Q: An arginine on a target helix lies among acidic and aromatic side chains from a minibinder. The target is a MerR family transcriptional regulator from Actinomycetes, possibly just one domain.

Target: MRIGELAQRAGTSTRSLRYYEAQGLLPARRAANGHREYDESDLRLVQEIRSLLEIGFALEETRPFVECLRAGHASGDVCPASIEVYRRKLAELNAGIARLSEIRDRLAAQLETVSDLEGKRPCSR

Starting binder: SPPLNEDEEDDFFFYAMDRIAAARRQGKLSPGELERLLAELRREFIAQGGDPDDEDFMAELRRQQ

Predicted starting complex, target first:
Amino acid sequence: MRIGELAQRAGTSTRSLRYYEAQGLLPARRAANGHREYDESDLRLVQEIRSLLEIGFALEETRPFVECLRAGHASGDVCPASIEVYRRKLAELNAGIARLSEIRDRLAAQLETVSDLEGKRPCSR
Amino acid sequence: SPPLNEDEEDDFFFYAMDRIAAARRQGKLSPGELERLLAELRREFIAQGGDPDDEDFMAELRRQQ
């Protein structure tokens, strides 16, 4: 298939596909007529990249999954390098949840303090 | 500035992607820092002749992050 069909089937732009080629995430292949040519394995690579971006991975983090698929595995997430990316992302998310929980707890405590002071206003006026 | 053609938009897209990736590698890209960088890149896009109403260009750039 050509780059236009690949972009349409993957739900992305030809601009993004050219960037993936420049980054070495998508193989650069040419037919005898000089046009860029792609197959179903290339579609699977782009779909993997898009799925990982959608759940919050950076483009650079997709590389181990792409390499895992290019090595012939049925899924990009079965290789040790891909599993390590998952573990790192999960640790980052858990750290973010802990920070947000701390902020929420500080705000709740401040709100309780302000509400208690409001209830202790003198009744004499 | 004259309007950007498709090749010039692609060149700016590559530049923008590389700039964001470089900032991320340096550890300089919290979610708030990313939004500030995207706002700066939008201003540069417009200053070079990018369409200020081209939400698809900026949306595509965001989808890569």
């Amino acid at each position: 298939m050509r780059i236009g069909e690949l972009a349409q089937r993957a739900g992305t732009s030809t601009r993004s596909l050219r960037y993936y080629e420049a980054q070495g995430l998508l193989p650069a292949r040419r037919a005898a007529n000089g046009h860029r040519e792609y197959d179903e394995s290339d579609l699977r690579l782009v779909q993997e990249i898009r799925s990982l971006l959608e759940i919050g991975f950076a483009l650079e983090e997709t590389r181990p999954f792409v390499e895992c698929l290019r090595a012939g595995h049925a899924s990009g997430d079965v290789c040790p390098a891909s599993i390590e990316v998952y573990r790192r992302k999960l640790a980052e998310l858990n750290a973010g949840i802990a920070r947000l929980s701390e902020i929420r707890d500080r705000l709740a405590a401040q709100l309780e303090t302000v509400s208690d002071l409001e209830g202790k206003r003198p009744c004499s006026r | 500035s004259p309007p950007l053609n498709e090749d010039e938009e692609d060149d700016f897209f590559f530049y923008a992607m590389d700039r964001i990736a470089a900032a991320r590698r340096q550890g300089k890209l919290s979610p708030g820092e990313l939004e500030r960088l995207l706002a700066e890149l939008r201003r540069e896009f417009i200053a070079q002749g990018g369409d200020p109403d081209d939400e698809d260009f900026m949306a595509e750039l965001r989808r890569q992050q």

How does the binder sit?

A: Its first and third helices meet the target around that arginine, Arg15, and nearby Ser16, Arg18, Tyr19 and Tyr20. All structures and binding changes here are computed, not measured.

Q: Binder Ala21 only grazes target Glu60. Is there any binding benefit from Ala21Phe?

A: None. It's predicted to be a large liability, with no reliable binding pose. The ring probably needs more room than this position offers.

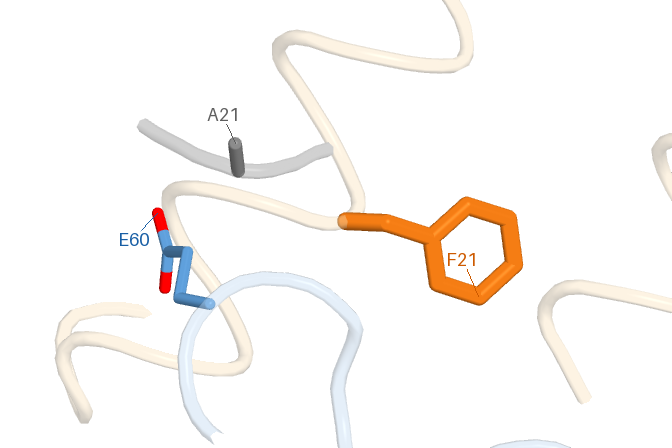
Ala21Phe overlaid on the earlier pose near target Glu60, with the old side chain gray, the new one orange and target residues blue. Each close-up shows one of several predicted models, with close polar atoms joined by dashes; the text goes by what most predictions agree on, which may be fewer bonds.

Q: Binder Phe57 rests against target Arg15. Would Phe57Tyr be considered affinity-maturing?

A: No, it erodes predicted affinity, and the pose becomes uncertain. Tyrosine keeps the ring and adds only a hydroxyl, so the cause is unclear.

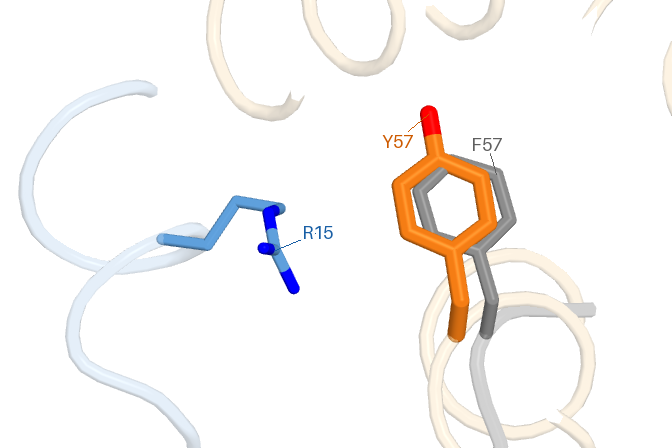
Phe57Tyr beside target Arg15.

Q: I only have budget for variants that improve binding. Binder Ile20 has no lasting target contact. Does Ile20Phe qualify?

A: It doesn't; predicted binding is flat. The phenylalanine makes no lasting contact either, which may be why its bulk is tolerated.

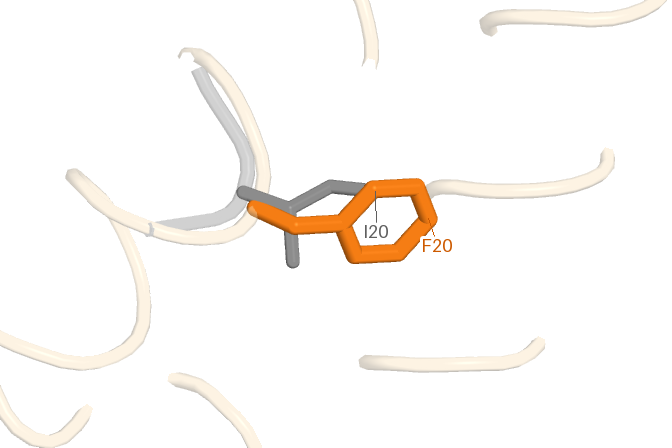
Ile20Phe, with no target residue close enough to draw.

Q: Binder Met17 packs against target Tyr19. Could Met17Tyr weaken the interaction?

A: Yes, a sharp weakening is predicted, with no dependable pose. Methionine's slim, flexible chain may fit against Tyr19 in a way a rigid ring cannot.

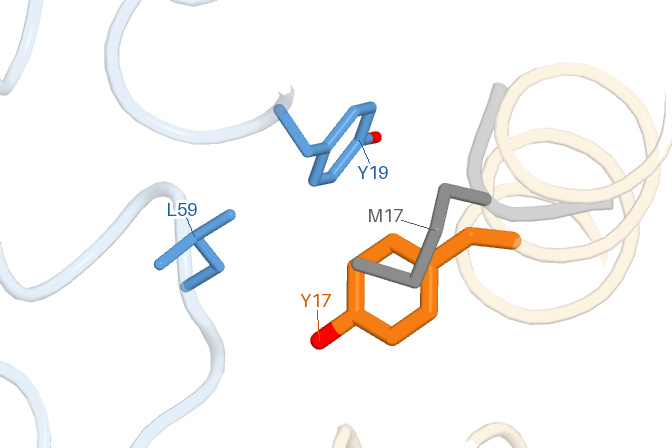
Met17Tyr with target Tyr19 and Leu59.

Q: Binder Glu6 has no regular contact, Glu9 forms a salt bridge with target Arg15, and Phe14 leans on target Arg18 and Tyr19. What happens to binding in Glu6Arg/Glu9Asp/Phe14Tyr?

A: It's expected to fall steeply, and no convincing pose emerges. A shorter acid, a more polar ring or added positive charge near the target's arginines could each contribute.

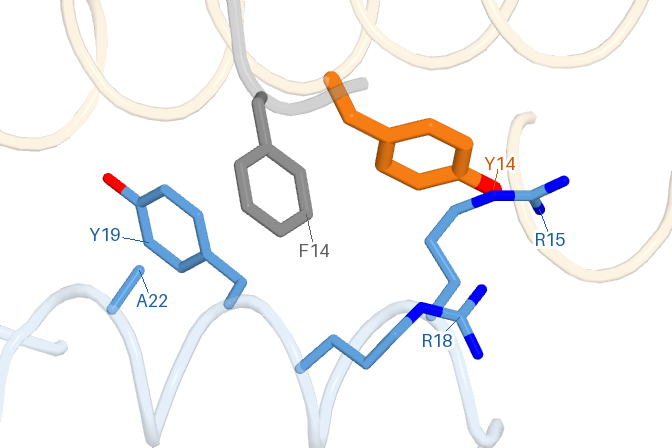
Phe14Tyr overlaid on the earlier pose, with target Arg15, Arg18, Tyr19 and Ala22.

Q: Binder Arg25 pairs with target Glu60, Phe57 rests on target Arg15, and Arg63 sits near the like-charged target Arg50. Any benefit from Arg25Lys/Phe57Tyr/Arg63Glu?

A: No predicted benefit, no harm. Lys25 drops the salt bridge, Tyr57 packs against Arg15, and Glu63 just brushes target Arg50 and Leu53. Binder Glu60 also loses its hydrogen bond to target Ser16. Relief of repulsion may offset these losses, and tyrosine at 57 appears tolerable in this company. The starting binder remains the working design.

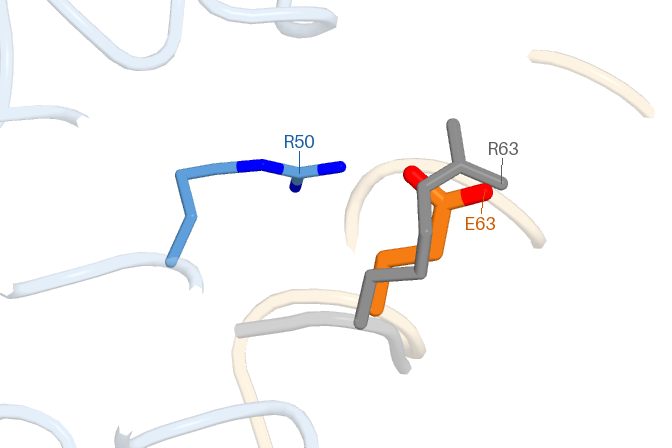
Arg63Glu near target Arg50.

Q: Binder Ala23, Asp54 and Glu55 all lack steady target contacts. Would Ala23Leu/Asp54Asn/Glu55Asp count as affinity-maturing?

A: Yes, it matures predicted affinity, and this becomes the working design. None of the new residues holds on to the target, so direct contacts don't explain it. Binder Arg63 is no longer close to target Arg50, hinting at a shift in fit, but no single substitution can be credited.

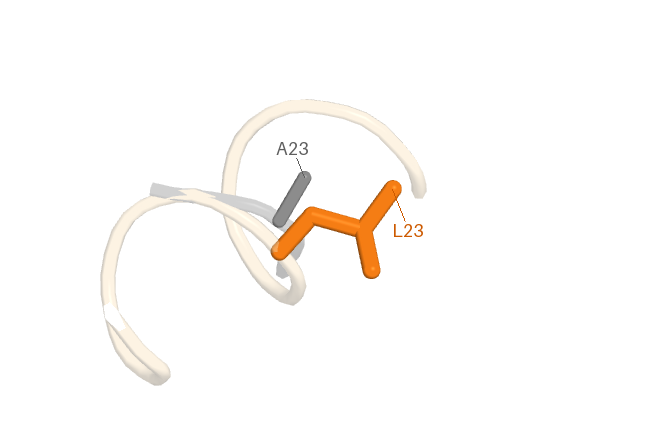
Ala23Leu, with no target residue close enough to draw.

Q: Binder Phe13 packs against target Arg15, while Met17 touches target Tyr19 and Asp18 hydrogen-bonds to it. On a budget for improvements only, does Phe13Tyr/Met17Leu/Asp18Met qualify?

A: It doesn't; predicted binding drops heavily, without a trustworthy pose. Methionine cannot replace aspartate's hydrogen bond well, and the other substitutions may disturb the packing alongside it.

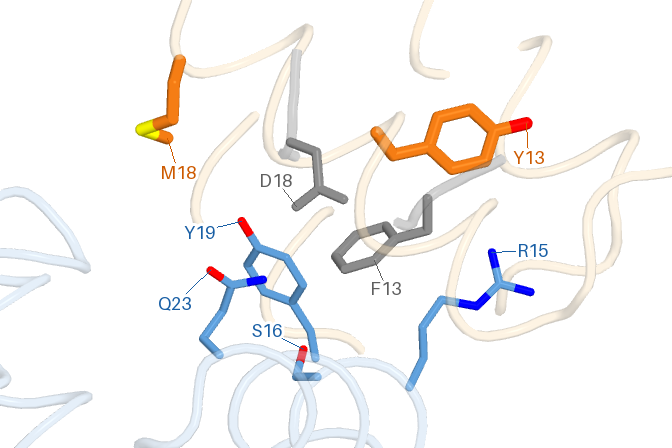
Phe13Tyr and Asp18Met with target Arg15, Ser16, Tyr19 and Gln23.

Q: Binder Glu9 and Glu60 form salt bridges with target Arg15, Glu60 also hydrogen-bonds to target Ser13 and Ser16, and Arg63 skims target Leu53. Could Glu9Gln/Glu60Lys/Arg63Trp weaken the interaction?

A: Yes, it's predicted to weaken it greatly, leaving the pose unresolved. Neutralizing one acid and reversing the other probably makes a poor setting for Arg15. The tryptophan's share is unknown.

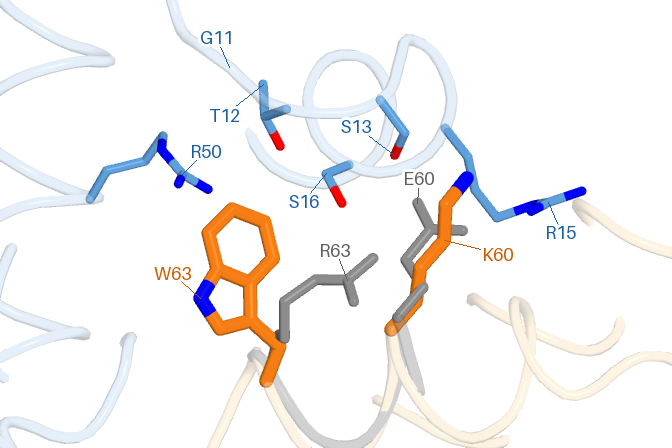
Glu60Lys and Arg63Trp overlaid on the earlier pose, with target Ser13, Arg15, Ser16 and Arg50.

Q: Take those same contacts of binder Glu60 and Arg63, plus Met17's with target Tyr19. What happens in Met17Gln/Glu60Met/Arg63Ser?

A: Predicted binding goes far down, with no settled pose. The substitutions plausibly mismatch both patches, putting a polar amide against Tyr19 and a greasy chain among the target's serines.

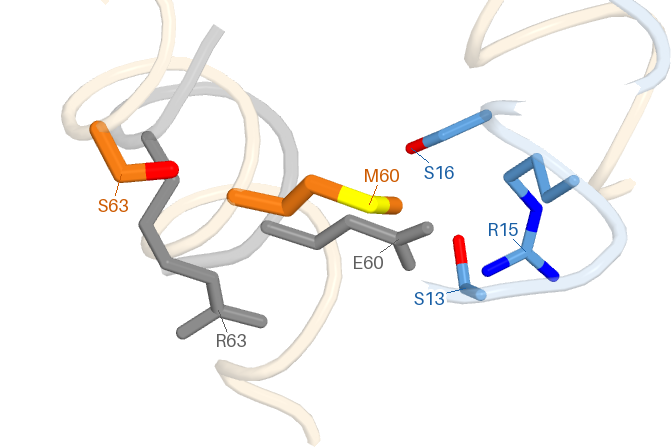
Glu60Met and Arg63Ser overlaid on the earlier pose, with target Ser13, Arg15 and Ser16.

Q: Binder Met17 and Asp18 engage target Tyr19. Gln64 hydrogen-bonds to target Ser16 and Tyr20 and packs against the latter. Any benefit from Met17Tyr/Asp18Glu/Gln64Phe?

A: None; it's a major predicted liability, and no credible pose appears. Met17Tyr is already damaging alone, so this says little about the others, although phenylalanine cannot supply the amide's hydrogen bonds.

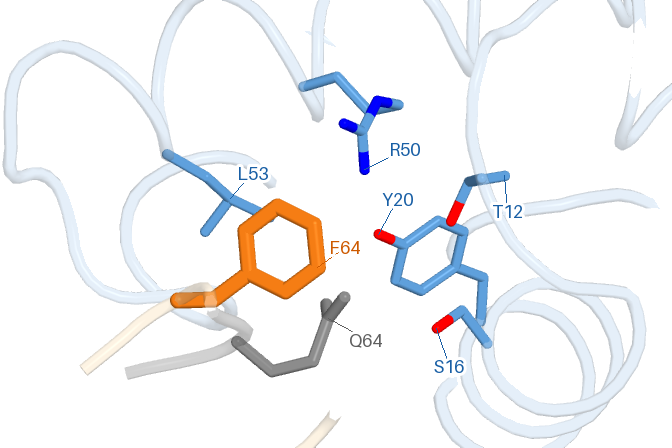
Gln64Phe with target Thr12, Ser16, Tyr20, Arg50 and Leu53.

Q: Again starting from binder Gln64's hold on target Ser16 and Tyr20, would Gln64Asn be affinity-maturing?

A: Yes, predicted affinity improves, and the working design takes it on. Asn64 keeps the hydrogen bonds but gives up packing against Tyr20, while binder Glu60 now packs against target Ser13. The shorter amide may let the third helix seat better. Binder Arg63 returns near target Arg50, so that repulsion is apparently bearable.

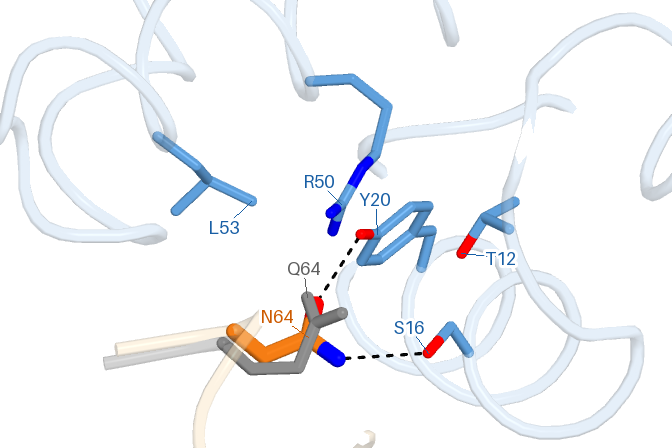
Gln64Asn with target Thr12, Ser16, Tyr20, Arg50 and Leu53.

Q: Binder Phe13 now lies against target Arg15 and Tyr19. If I can only fund better binders, does Phe13Asp qualify?

A: It doesn't; computed binding falls sharply, and the pose is unreliable. An acid beside arginine sounds attractive, but the ring's broad nonpolar face probably matters more here than another charge.

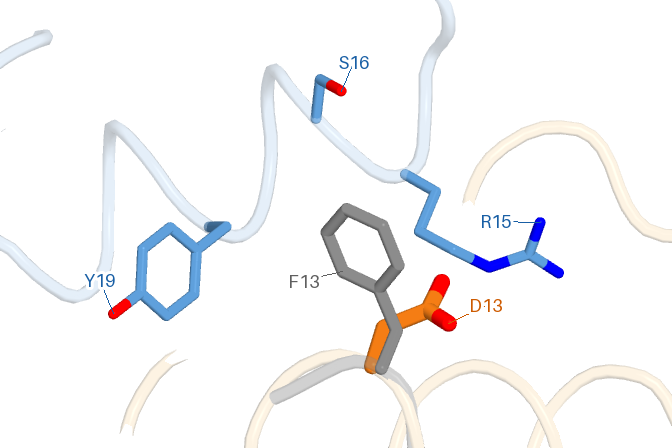
Phe13Asp overlaid on the earlier pose, with target Arg15, Ser16 and Tyr19.

Q: Binder Phe14 contacts target Arg18 and Tyr19, Met17 contacts Tyr19, and Asn64 bonds to target Ser16 and Tyr20. Could Phe14Ala/Met17Glu/Asn64Gln weaken the interaction?

A: Yes, severely according to the prediction, which offers no firm pose. Glutamine at 64 is compatible with docking in earlier designs, so stripping the nonpolar cover from Tyr19 is the likelier main cause.

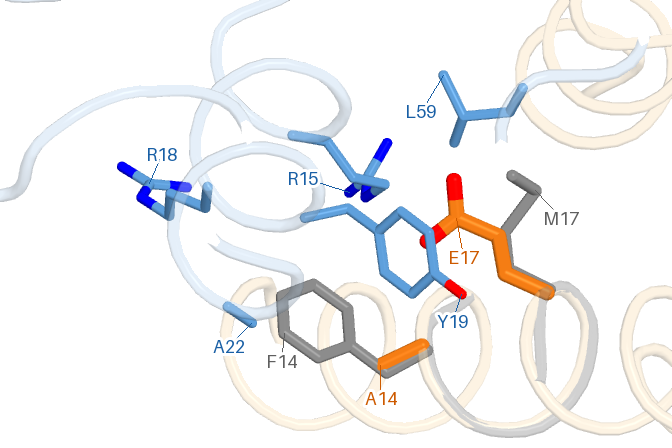
Phe14Ala and Met17Glu overlaid on the earlier pose, with target Arg15, Arg18, Tyr19 and Leu59.

Q: Binder Asp10 forms salt bridges with target Arg15 and Arg18, Phe14 packs against Arg18 and Tyr19, and Glu60 hydrogen-bonds to target Thr12, Ser13 and Ser16. What happens in Asp10Ser/Phe14Leu/Glu60Asp?

A: Predicted binding goes down substantially. Ser10 hardly reaches Arg18, and Leu14 retains only Tyr19. Asp60 keeps Ser13 and gains packing and a salt bridge with Arg15, but loses Thr12 and Ser16. Binder Asn64 picks up packing against target Tyr20. The smaller side chains seem to give up more than they gain, especially around Arg18.

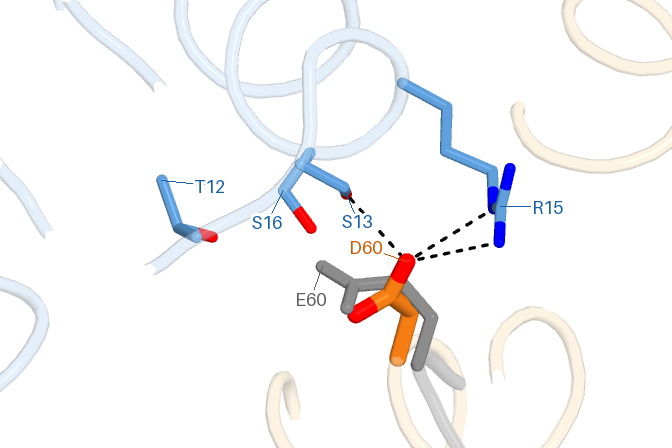
Glu60Asp with target Thr12, Ser13, Arg15 and Ser16.

Q: Binder Phe13 packs against target Arg15 and Tyr19, Met17 against Tyr19, and Gln65 lightly touches target Phe57. Any benefit from Phe13Gln/Met17Leu/Gln65Phe?

A: None. A large loss is predicted, with no clear pose. Removing the ring at 13 is a plausible cause, as with aspartate, though the other substitutions may add to it.

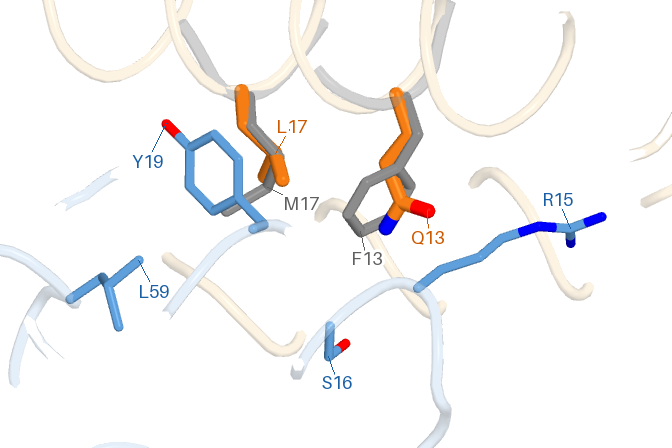
Phe13Gln and Met17Leu with target Arg15, Ser16, Tyr19 and Leu59.

Q: Binder Asp10 pairs with target Arg15 and Arg18. Would Asp10Pro be affinity-maturing?

A: No, it lowers predicted affinity. Pro10 has no stable target contact, although binder Asn64 gains packing against target Tyr20. As with serine, the lost charge is a likely factor, and proline may also strain the helix.

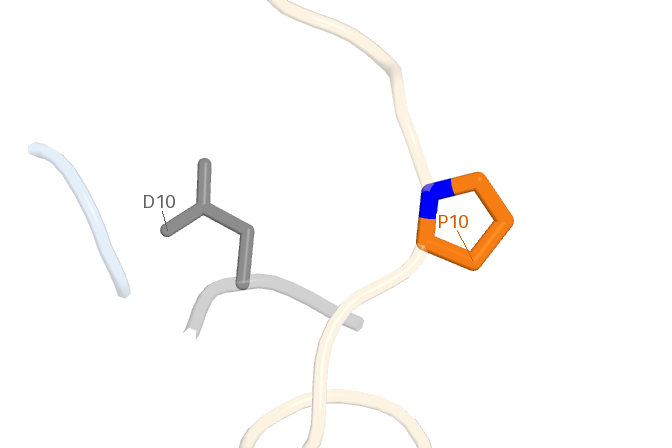
Asp10Pro with the old binder overlaid on the new pose and no target residue close enough to draw.

Q: Which design comes out best overall?

A: The one carrying Ala23Leu/Asp54Asn/Glu55Asp/Gln64Asn. It is predicted to bind far better than the start, with a confidently modelled interface.

Final binder: SPPLNEDEEDDFFFYAMDRIAALRRQGKLSPGELERLLAELRREFIAQGGDPDNDDFMAELRRNQ

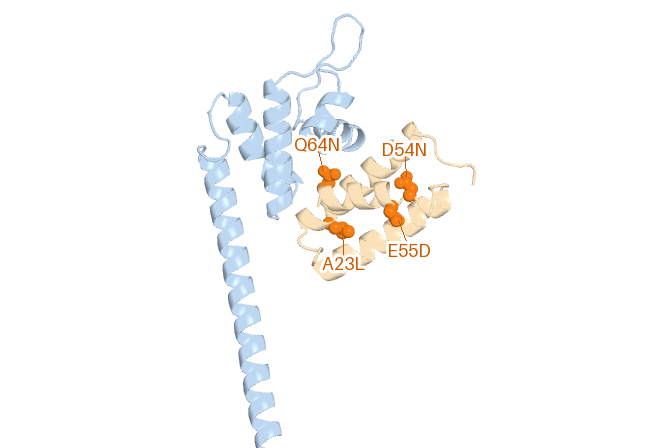
The final complex, with the target pale blue, the binder pale orange and side chains that differ from the start as orange spheres.

Q: What does this target want from a binder?

A: The predictions favor acids and nonpolar surfaces working together. On the first helix, binder Glu9 and Asp10 meet target Arg15, with Asp10 also reaching Arg18. Binder Phe13, Phe14 and flexible Met17 pack around those arginines and target Tyr19, which hydrogen-bonds to binder Asp18.

On the third helix, they favor phenylalanine at 57 against target Arg15, glutamate at 60 for target Thr12, Ser13 and Ser16, and a short amide at 64 for target Ser16 and Tyr20. Evidence for binder positions 9, 14, 18 and 60 comes only from combined substitutions. The substitutions at 23, 54 and 55 are favored as a set, despite making no steady contact.

The predictions argue against a bulky ring at binder position 21, tyrosine at 17, losing the ring at 13, and removing the acids that face the target's arginines.